# Mutations in a nanobody designed against a glycerol-3-phosphate dehydrogenase domain protein

The target was the glycerol-3-phosphate dehydrogenase NAD-dependent N-terminal domain-containing protein from Gammaproteobacteria.

Target sequence: MKRSKISVLGGGSWGTTTASVISRQCNAVLWARDAQIVDEINQDHTNTRYLPDATLHPKLTATTALNVAVEHADAVLIAVPSSHFREVLVNALPDMPRTFR

Starting nanobody, numbered sequentially along the chain: DVQLQESGGGLVQAGGSLRLSCAASGSFSSFVIVGWWRQAPGKEREFVARIADTGRIVLADSVKGRFTISIDSAENTLALQMNRLKPEDTAVYYCFAQGFDEYWGQGTQVTVSS

All structures and binding effects described here came from computation rather than experiment.

## Candidate 1

With Ile33 mutated to Leu in CDR1 and Val58 to Ser in CDR2, the nanobody was predicted to bind more tightly. Leu33 rested against target Asn42, as isoleucine had. Val58 had only grazed target Gln43, whereas serine hydrogen-bonded to it, plausibly a better match for an amide. Meanwhile, binder Arg56 lost its own bond to that glutamine. Neither mutation was tested alone, and both entered the working design.

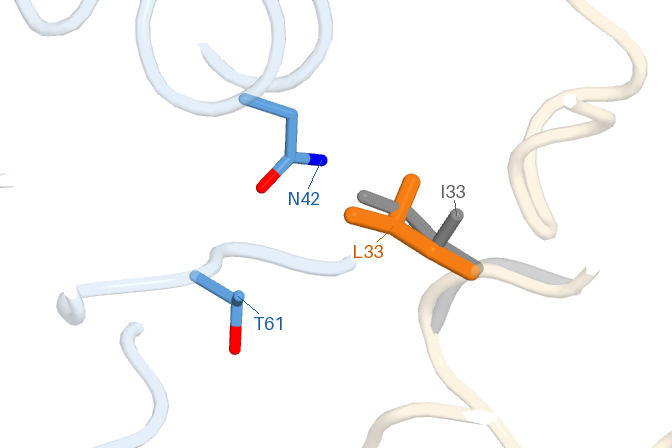
Ile33 to Leu beside target Asn42 and Thr61, with the old side chain gray, the new one orange and target residues blue. Throughout, dashed lines are the polar contacts of just the one model drawn; only those that persist from model to model count as bonds in the text.

## Candidate 2

Mutating Arg56 to Lys in CDR2 and Gly99 to Val in CDR3 left predicted binding about the same. The shorter lysine kept arginine's contact with target Asp39 but not Gln43. Val99 added a glancing contact with target Val68, while binder Val32 gained target Thr63 and binder Gln98 lost target Thr61. These changes may have offset each other, and neither mutation was kept.

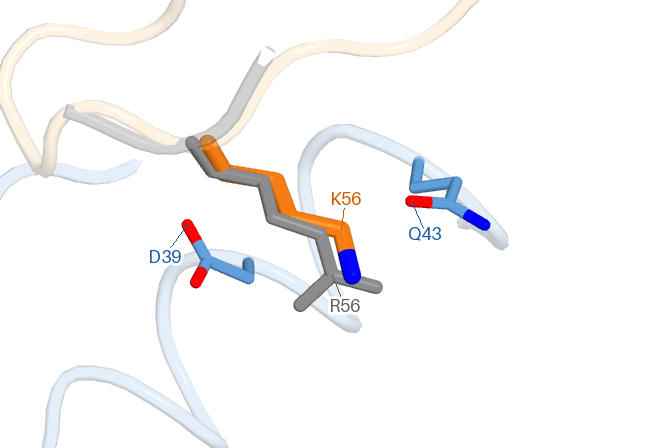
Arg56 to Lys beside target Asp39 and Gln43.

## Candidate 3

Ser30 to Gly in CDR1, paired with Asp53 to Asn in CDR2, made no clear difference to predicted binding. Position 30 still only brushed target Val68. Asn53 gave up aspartate's hydrogen bond to target Thr63, while binder Arg56 regained its bond to target Gln43. The working design was unchanged.

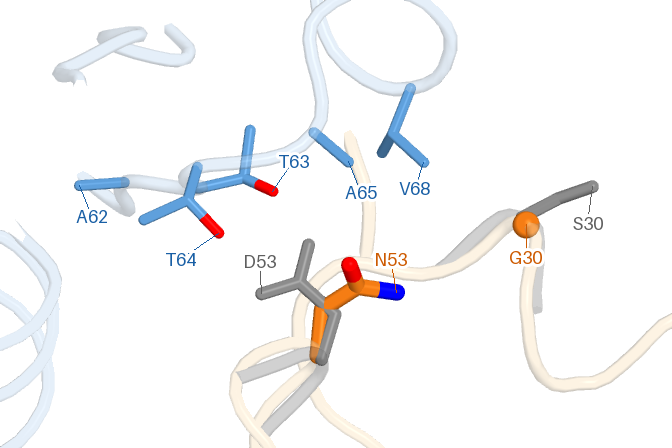
Asp53 to Asn and Ser30 to Gly near target Thr63 and Val68.

## Candidate 4

The candidate combining Asp53 to Asn with Gly99 to Val was predicted to bind better, and it became the working design. Asn53 again traded the hydrogen bond for light contacts with target Thr63, Ala65 and Val68. Val99 edged toward target Val68, and binder Val32 settled against target Thr63. Valine may have stiffened CDR3, but the contacts did not clearly explain the gain, and each mutation had already appeared in a neutral pair.

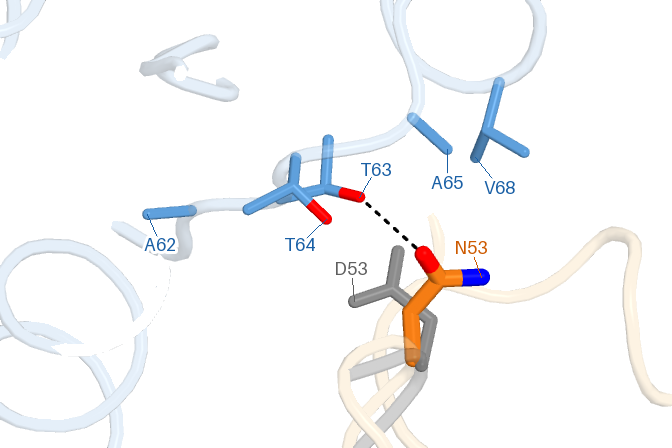
Asp53 to Asn near target Thr63, Ala65 and Val68.

## Candidate 5

Phe100 to Tyr, alone in CDR3, gave a candidate predicted to bind far more weakly. Phenylalanine had nestled among target Lys5, Ile6, Ser7, Asn27, Val29 and Ala73. Tyrosine added hydrogen bonds to target Ser7 and the Ala69 backbone, but lost the bond from its own backbone to target Asn27. Fitting a hydroxyl into this partly nonpolar site may have cost more than the new bonds repaid. Phe100 was retained.

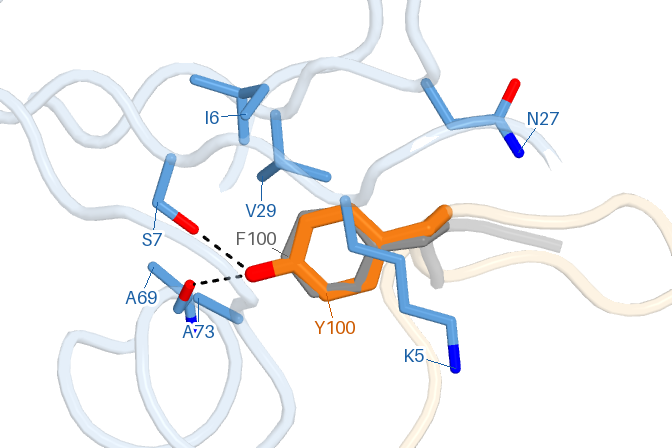
Phe100 to Tyr among target Ser7, Asn27, Val29 and Ala69.

## Candidate 6

After mutation of Asn53 to Tyr and Arg56 to Lys, the nanobody was predicted to bind much worse, and the pair was dropped. In the working design, Arg56 formed a salt bridge with target Asp39 and a hydrogen bond with target Gln43. The new complex could not be modelled reliably, leaving its contacts unknown. Because Lys56 had been tolerated in candidate 2, the bulky Tyr53 was the likelier, though unproven, cause.

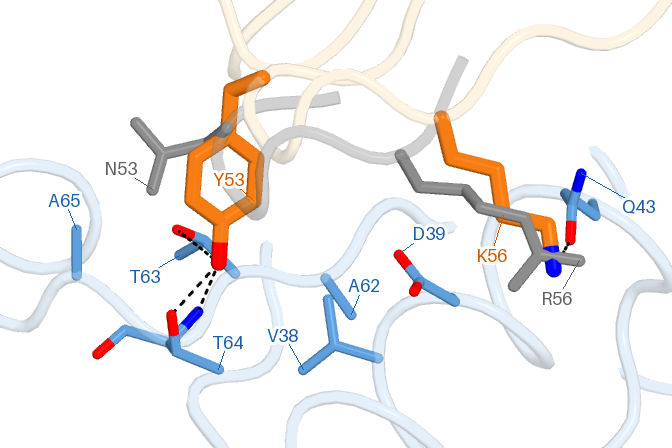
Asn53 to Tyr and Arg56 to Lys with target Asp39, Gln43 and Thr63.

## Candidate 7

A candidate carrying Ala52 to Asn and Ser58 to Asn, both in CDR2, was predicted to bind more weakly and was set aside. Asn52 hydrogen-bonded to target Asp39, which alanine had scarcely reached, but Asn58 lost serine's bond to target Gln43. Binder Thr54 also lost its close fit against target Asp39. The added polar contacts apparently did not compensate for disturbing existing ones.

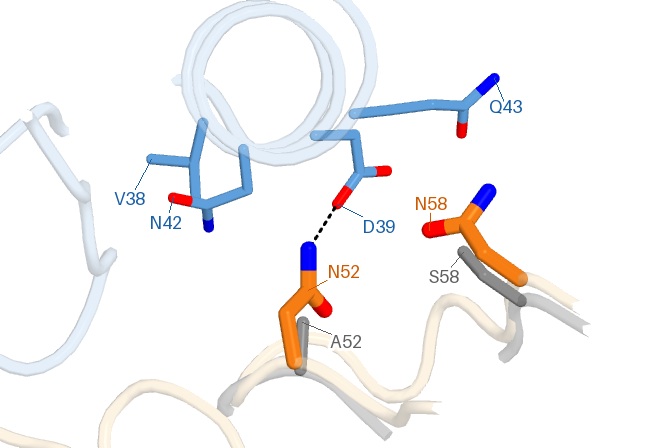
Ala52 to Asn and Ser58 to Asn beside target Asp39, Asn42 and Gln43.

## Candidate 8

With Val32 mutated to Leu in CDR1 and Phe100 to Ile, the nanobody was predicted to bind far worse. Val32 had leaned on target Thr63, and Phe100 had filled the site around target Val29. No dependable binding arrangement emerged, so loss of the aromatic ring was only a plausible explanation. Neither mutation was adopted.

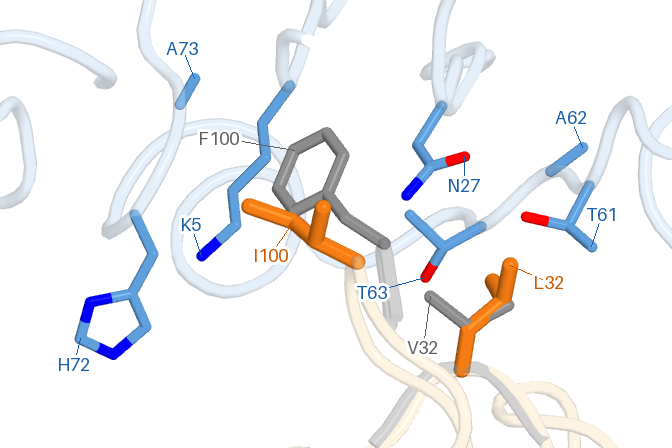
Phe100 to Ile and Val32 to Leu, overlaid on the earlier design's pose, near target Lys5, Asn27 and Thr63.

## Candidate 9

Asn53 to Gly with Phe100 to Pro produced a candidate predicted to bind much more weakly, which was discarded. Its placement on the target was uncertain. Proline lacks both an aromatic ring and a backbone NH, so it probably could not reproduce the Phe100 interactions, although glycine may also have loosened CDR2.

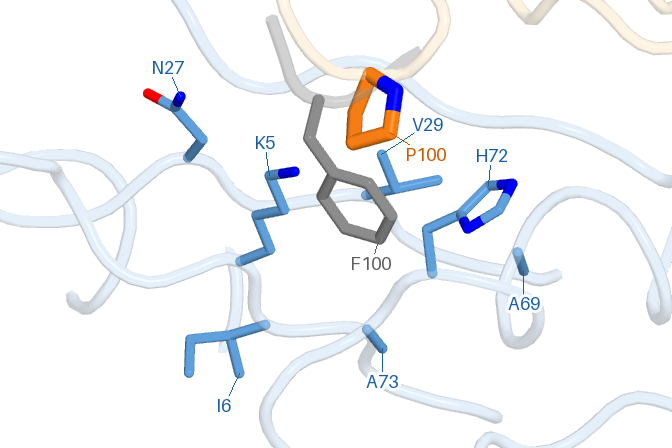
Phe100 to Pro, overlaid on the earlier design's pose, near target Asn27, Val29 and Ala73.

## Candidate 10

When Leu33 was returned to Ile and Val99 to Gly, the nanobody was predicted to bind far more weakly. Position 33 still met target Asn42, position 99 lost its faint contact with target Val68, and binder Val32 shifted from target Thr63 to Val29. These modest changes did not account for so large a loss. At least one of Leu33 and Val99 evidently mattered, and both stayed.

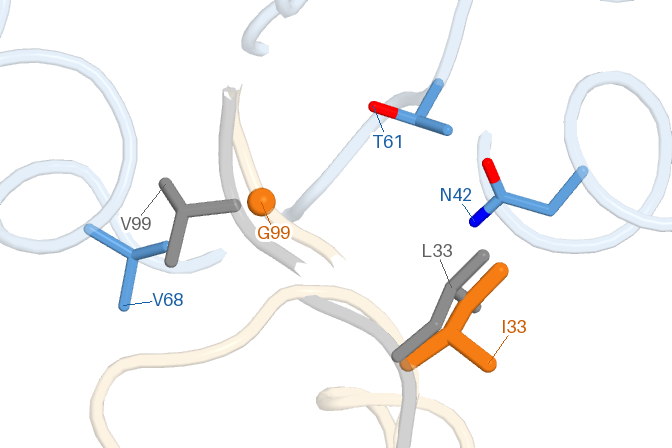
Leu33 to Ile and Val99 to Gly near target Asn42, Thr61 and Val68.

## Candidate 11

The candidate with Ser30 to Met and, in CDR2, Thr54 to Asn was predicted to bind much worse and was not kept. Met30 merely skimmed target Val68 and Glu71. Thr54 had fitted against target Ala35, Val38 and Asp39 and hydrogen-bonded to the aspartate, whereas asparagine made only loose contacts. Threonine's combination of methyl and hydroxyl groups probably suited this helix better.

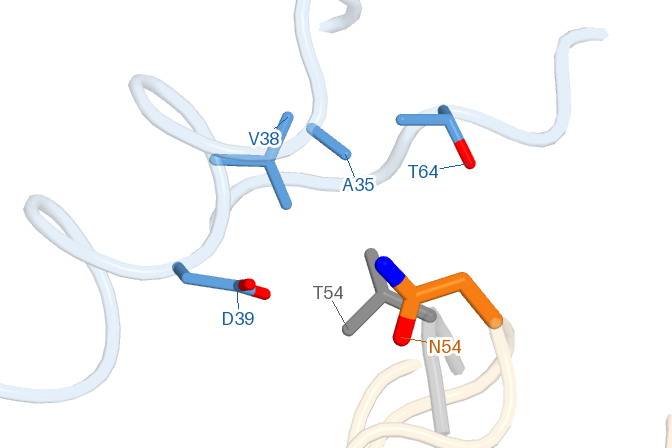
Thr54 to Asn beside target Ala35, Val38 and Asp39.

## Candidate 12

Mutating Phe31 to Tyr and Leu33 to Arg in CDR1 yielded a nanobody predicted to bind far worse. Position 31 lost its slight contact with target Val68. Arg33 replaced leucine's packing with hydrogen bonds to the backbone of target Asn42, Pro58 and Leu60, perhaps too little compensation for removing a charged group from water. The working design stood.

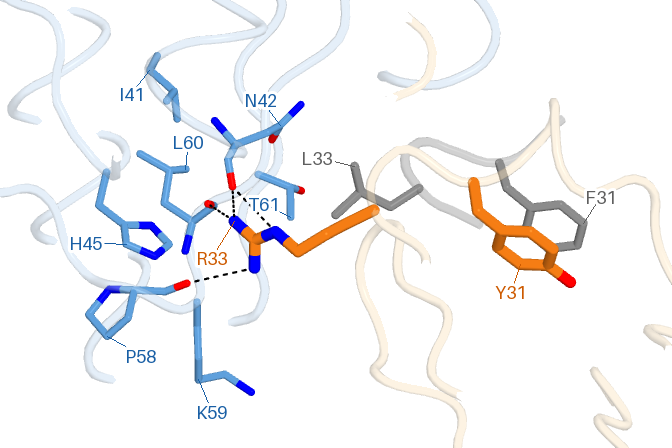
Leu33 to Arg and Phe31 to Tyr with target Asn42, Pro58 and Leu60.

## Candidate 13

Predicted binding was essentially unchanged by Val32 to Ile together with Asn53 to Asp. The larger Ile32 reached target Val29 and Val68 as well as Thr63, and Asp53 restored the hydrogen bond to that threonine. The extra contacts brought no evident benefit, and neither mutation was carried forward.

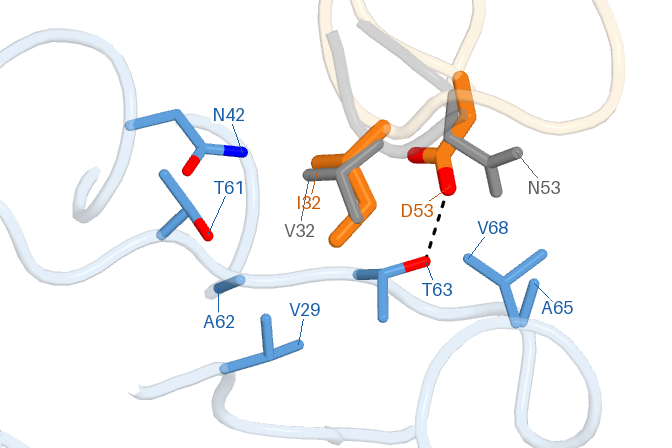
Val32 to Ile and Asn53 to Asp near target Val29, Thr63 and Val68.

## Candidate 14

With Arg56 to Tyr as its only mutation, this candidate was predicted to bind more tightly and became the working design. Tyrosine lay against target Asp39 and Gln43 without arginine's salt bridge or hydrogen bond, while binder Arg50 gained a hydrogen bond to that glutamine. A positive charge at position 56 thus appeared dispensable, and a rigid ring may have covered the helix surface better than a flexible chain.

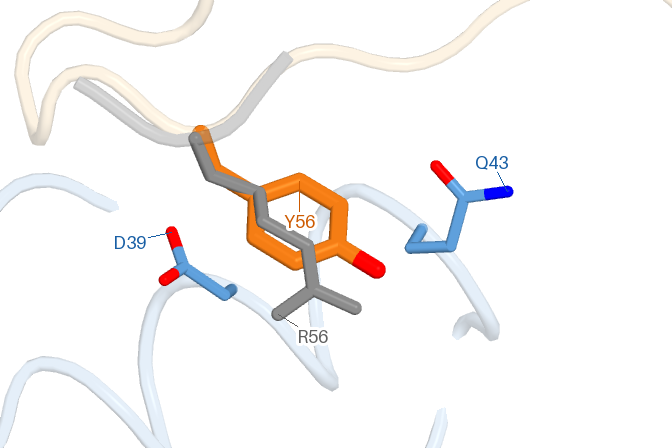
Arg56 to Tyr beside target Asp39 and Gln43.

## Candidate 15

Phe100 to Tyr and Glu102 to Asn in CDR3 gave a candidate predicted to bind much more weakly, and both were rejected. Asn102 lost a marginal contact with target Lys59, and binder Asp101 lost its salt bridge to target Lys5. Tyr100 again bonded to target Ser7 and Ala69, this time keeping its backbone bond to target Asn27. The added hydroxyl was therefore the common suspect with candidate 5, although Asn102 may have contributed.

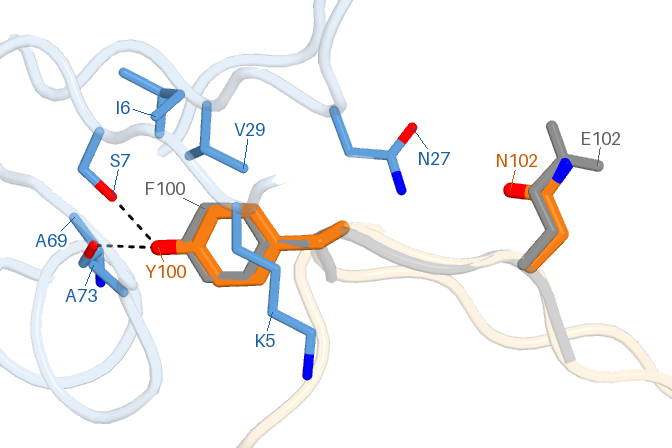
Phe100 to Tyr and Glu102 to Asn with target Lys5, Ser7 and Asn27.

## Candidate 16

After mutation of Ser30 to Tyr and, in CDR2, Arg50 to His, the nanobody was predicted to bind far worse. Tyr30 reached target His72 and hydrogen-bonded to it. The shorter His50 lost arginine's bond to target Gln43, although binder Tyr56 gained one. Either the loss of arginine or bulk at position 30 could have been responsible, and neither mutation was kept.

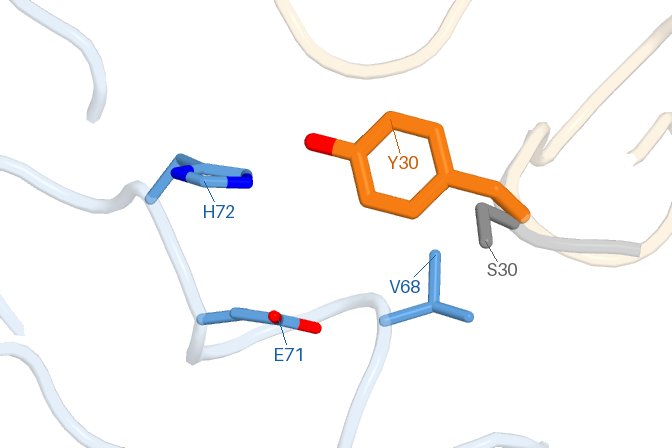
Ser30 to Tyr near target Val68, Glu71 and His72.

## Candidate 17

The candidate combining Ser30 to Trp with Val99 to Met was predicted to bind worse and was not adopted. Where the smaller residues had made only light contact, Trp30 pressed against target Asn67, Val68 and Glu71, and Met99 against the same valine. However, binder Val32 lost target Thr63 and binder Phe100 lost target Ser7, suggesting that the added bulk disturbed the existing fit.

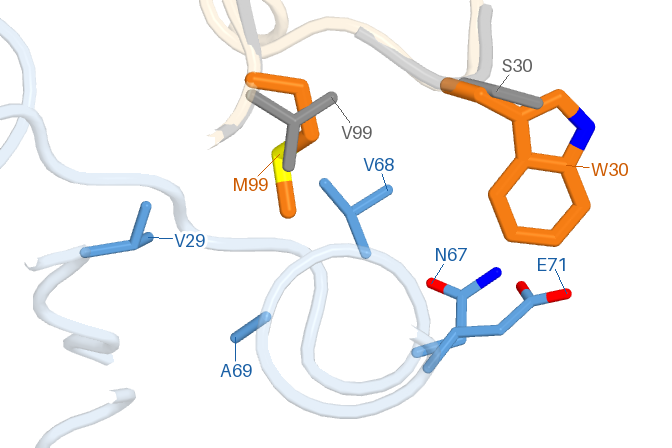
Val99 to Met and Ser30 to Trp near target Asn67, Val68 and Glu71.

## Final design and target preferences

Candidate 14 was the best overall and was predicted to bind far more tightly than the starting nanobody. It carried Ile33 to Leu, Asp53 to Asn, Arg56 to Tyr, Val58 to Ser and Gly99 to Val, and its interface was modelled with confidence.

Final sequence: DVQLQESGGGLVQAGGSLRLSCAASGSFSSFVLVGWWRQAPGKEREFVARIANTGYISLADSVKGRFTISIDSAENTLALQMNRLKPEDTAVYYCFAQVFDEYWGQGTQVTVSS

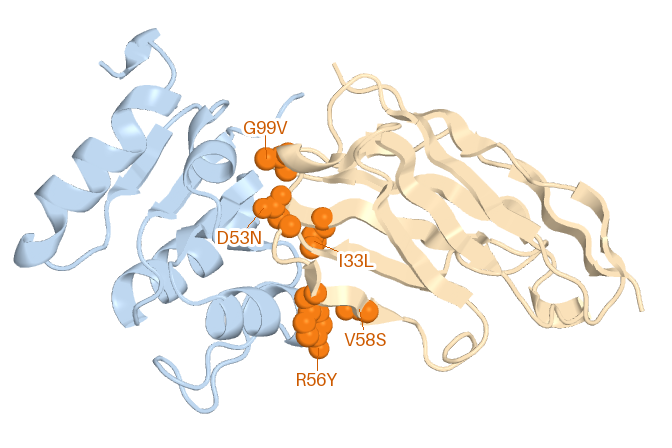
The final complex, with the target pale blue, the binder pale orange and side chains differing from the start as orange spheres.

In CDR3, the predictions favored phenylalanine at position 100, seated around target Ile6, Val29 and Ala73. Its neighbor Asp101, never varied, engaged target Lys5 and Asn27. Along the target helix bearing Asp39, Asn42 and Gln43, they favored small hydroxyl residues at binder positions 54 and 58, tyrosine at 56, arginine at 50 and leucine at 33. Compact nonpolar residues at 32 and 99 suited the surface near target Thr63 and Val68, while position 53 accommodated asparagine or aspartate. Only Phe100 and Tyr56 were supported by single mutations.

The predictions disfavored every tested replacement of Phe100, as well as pairs that introduced a charge at 33 or bulk at 30 or 53. New hydrogen bonds and broader contact were not enough when they came at the expense of the existing fit.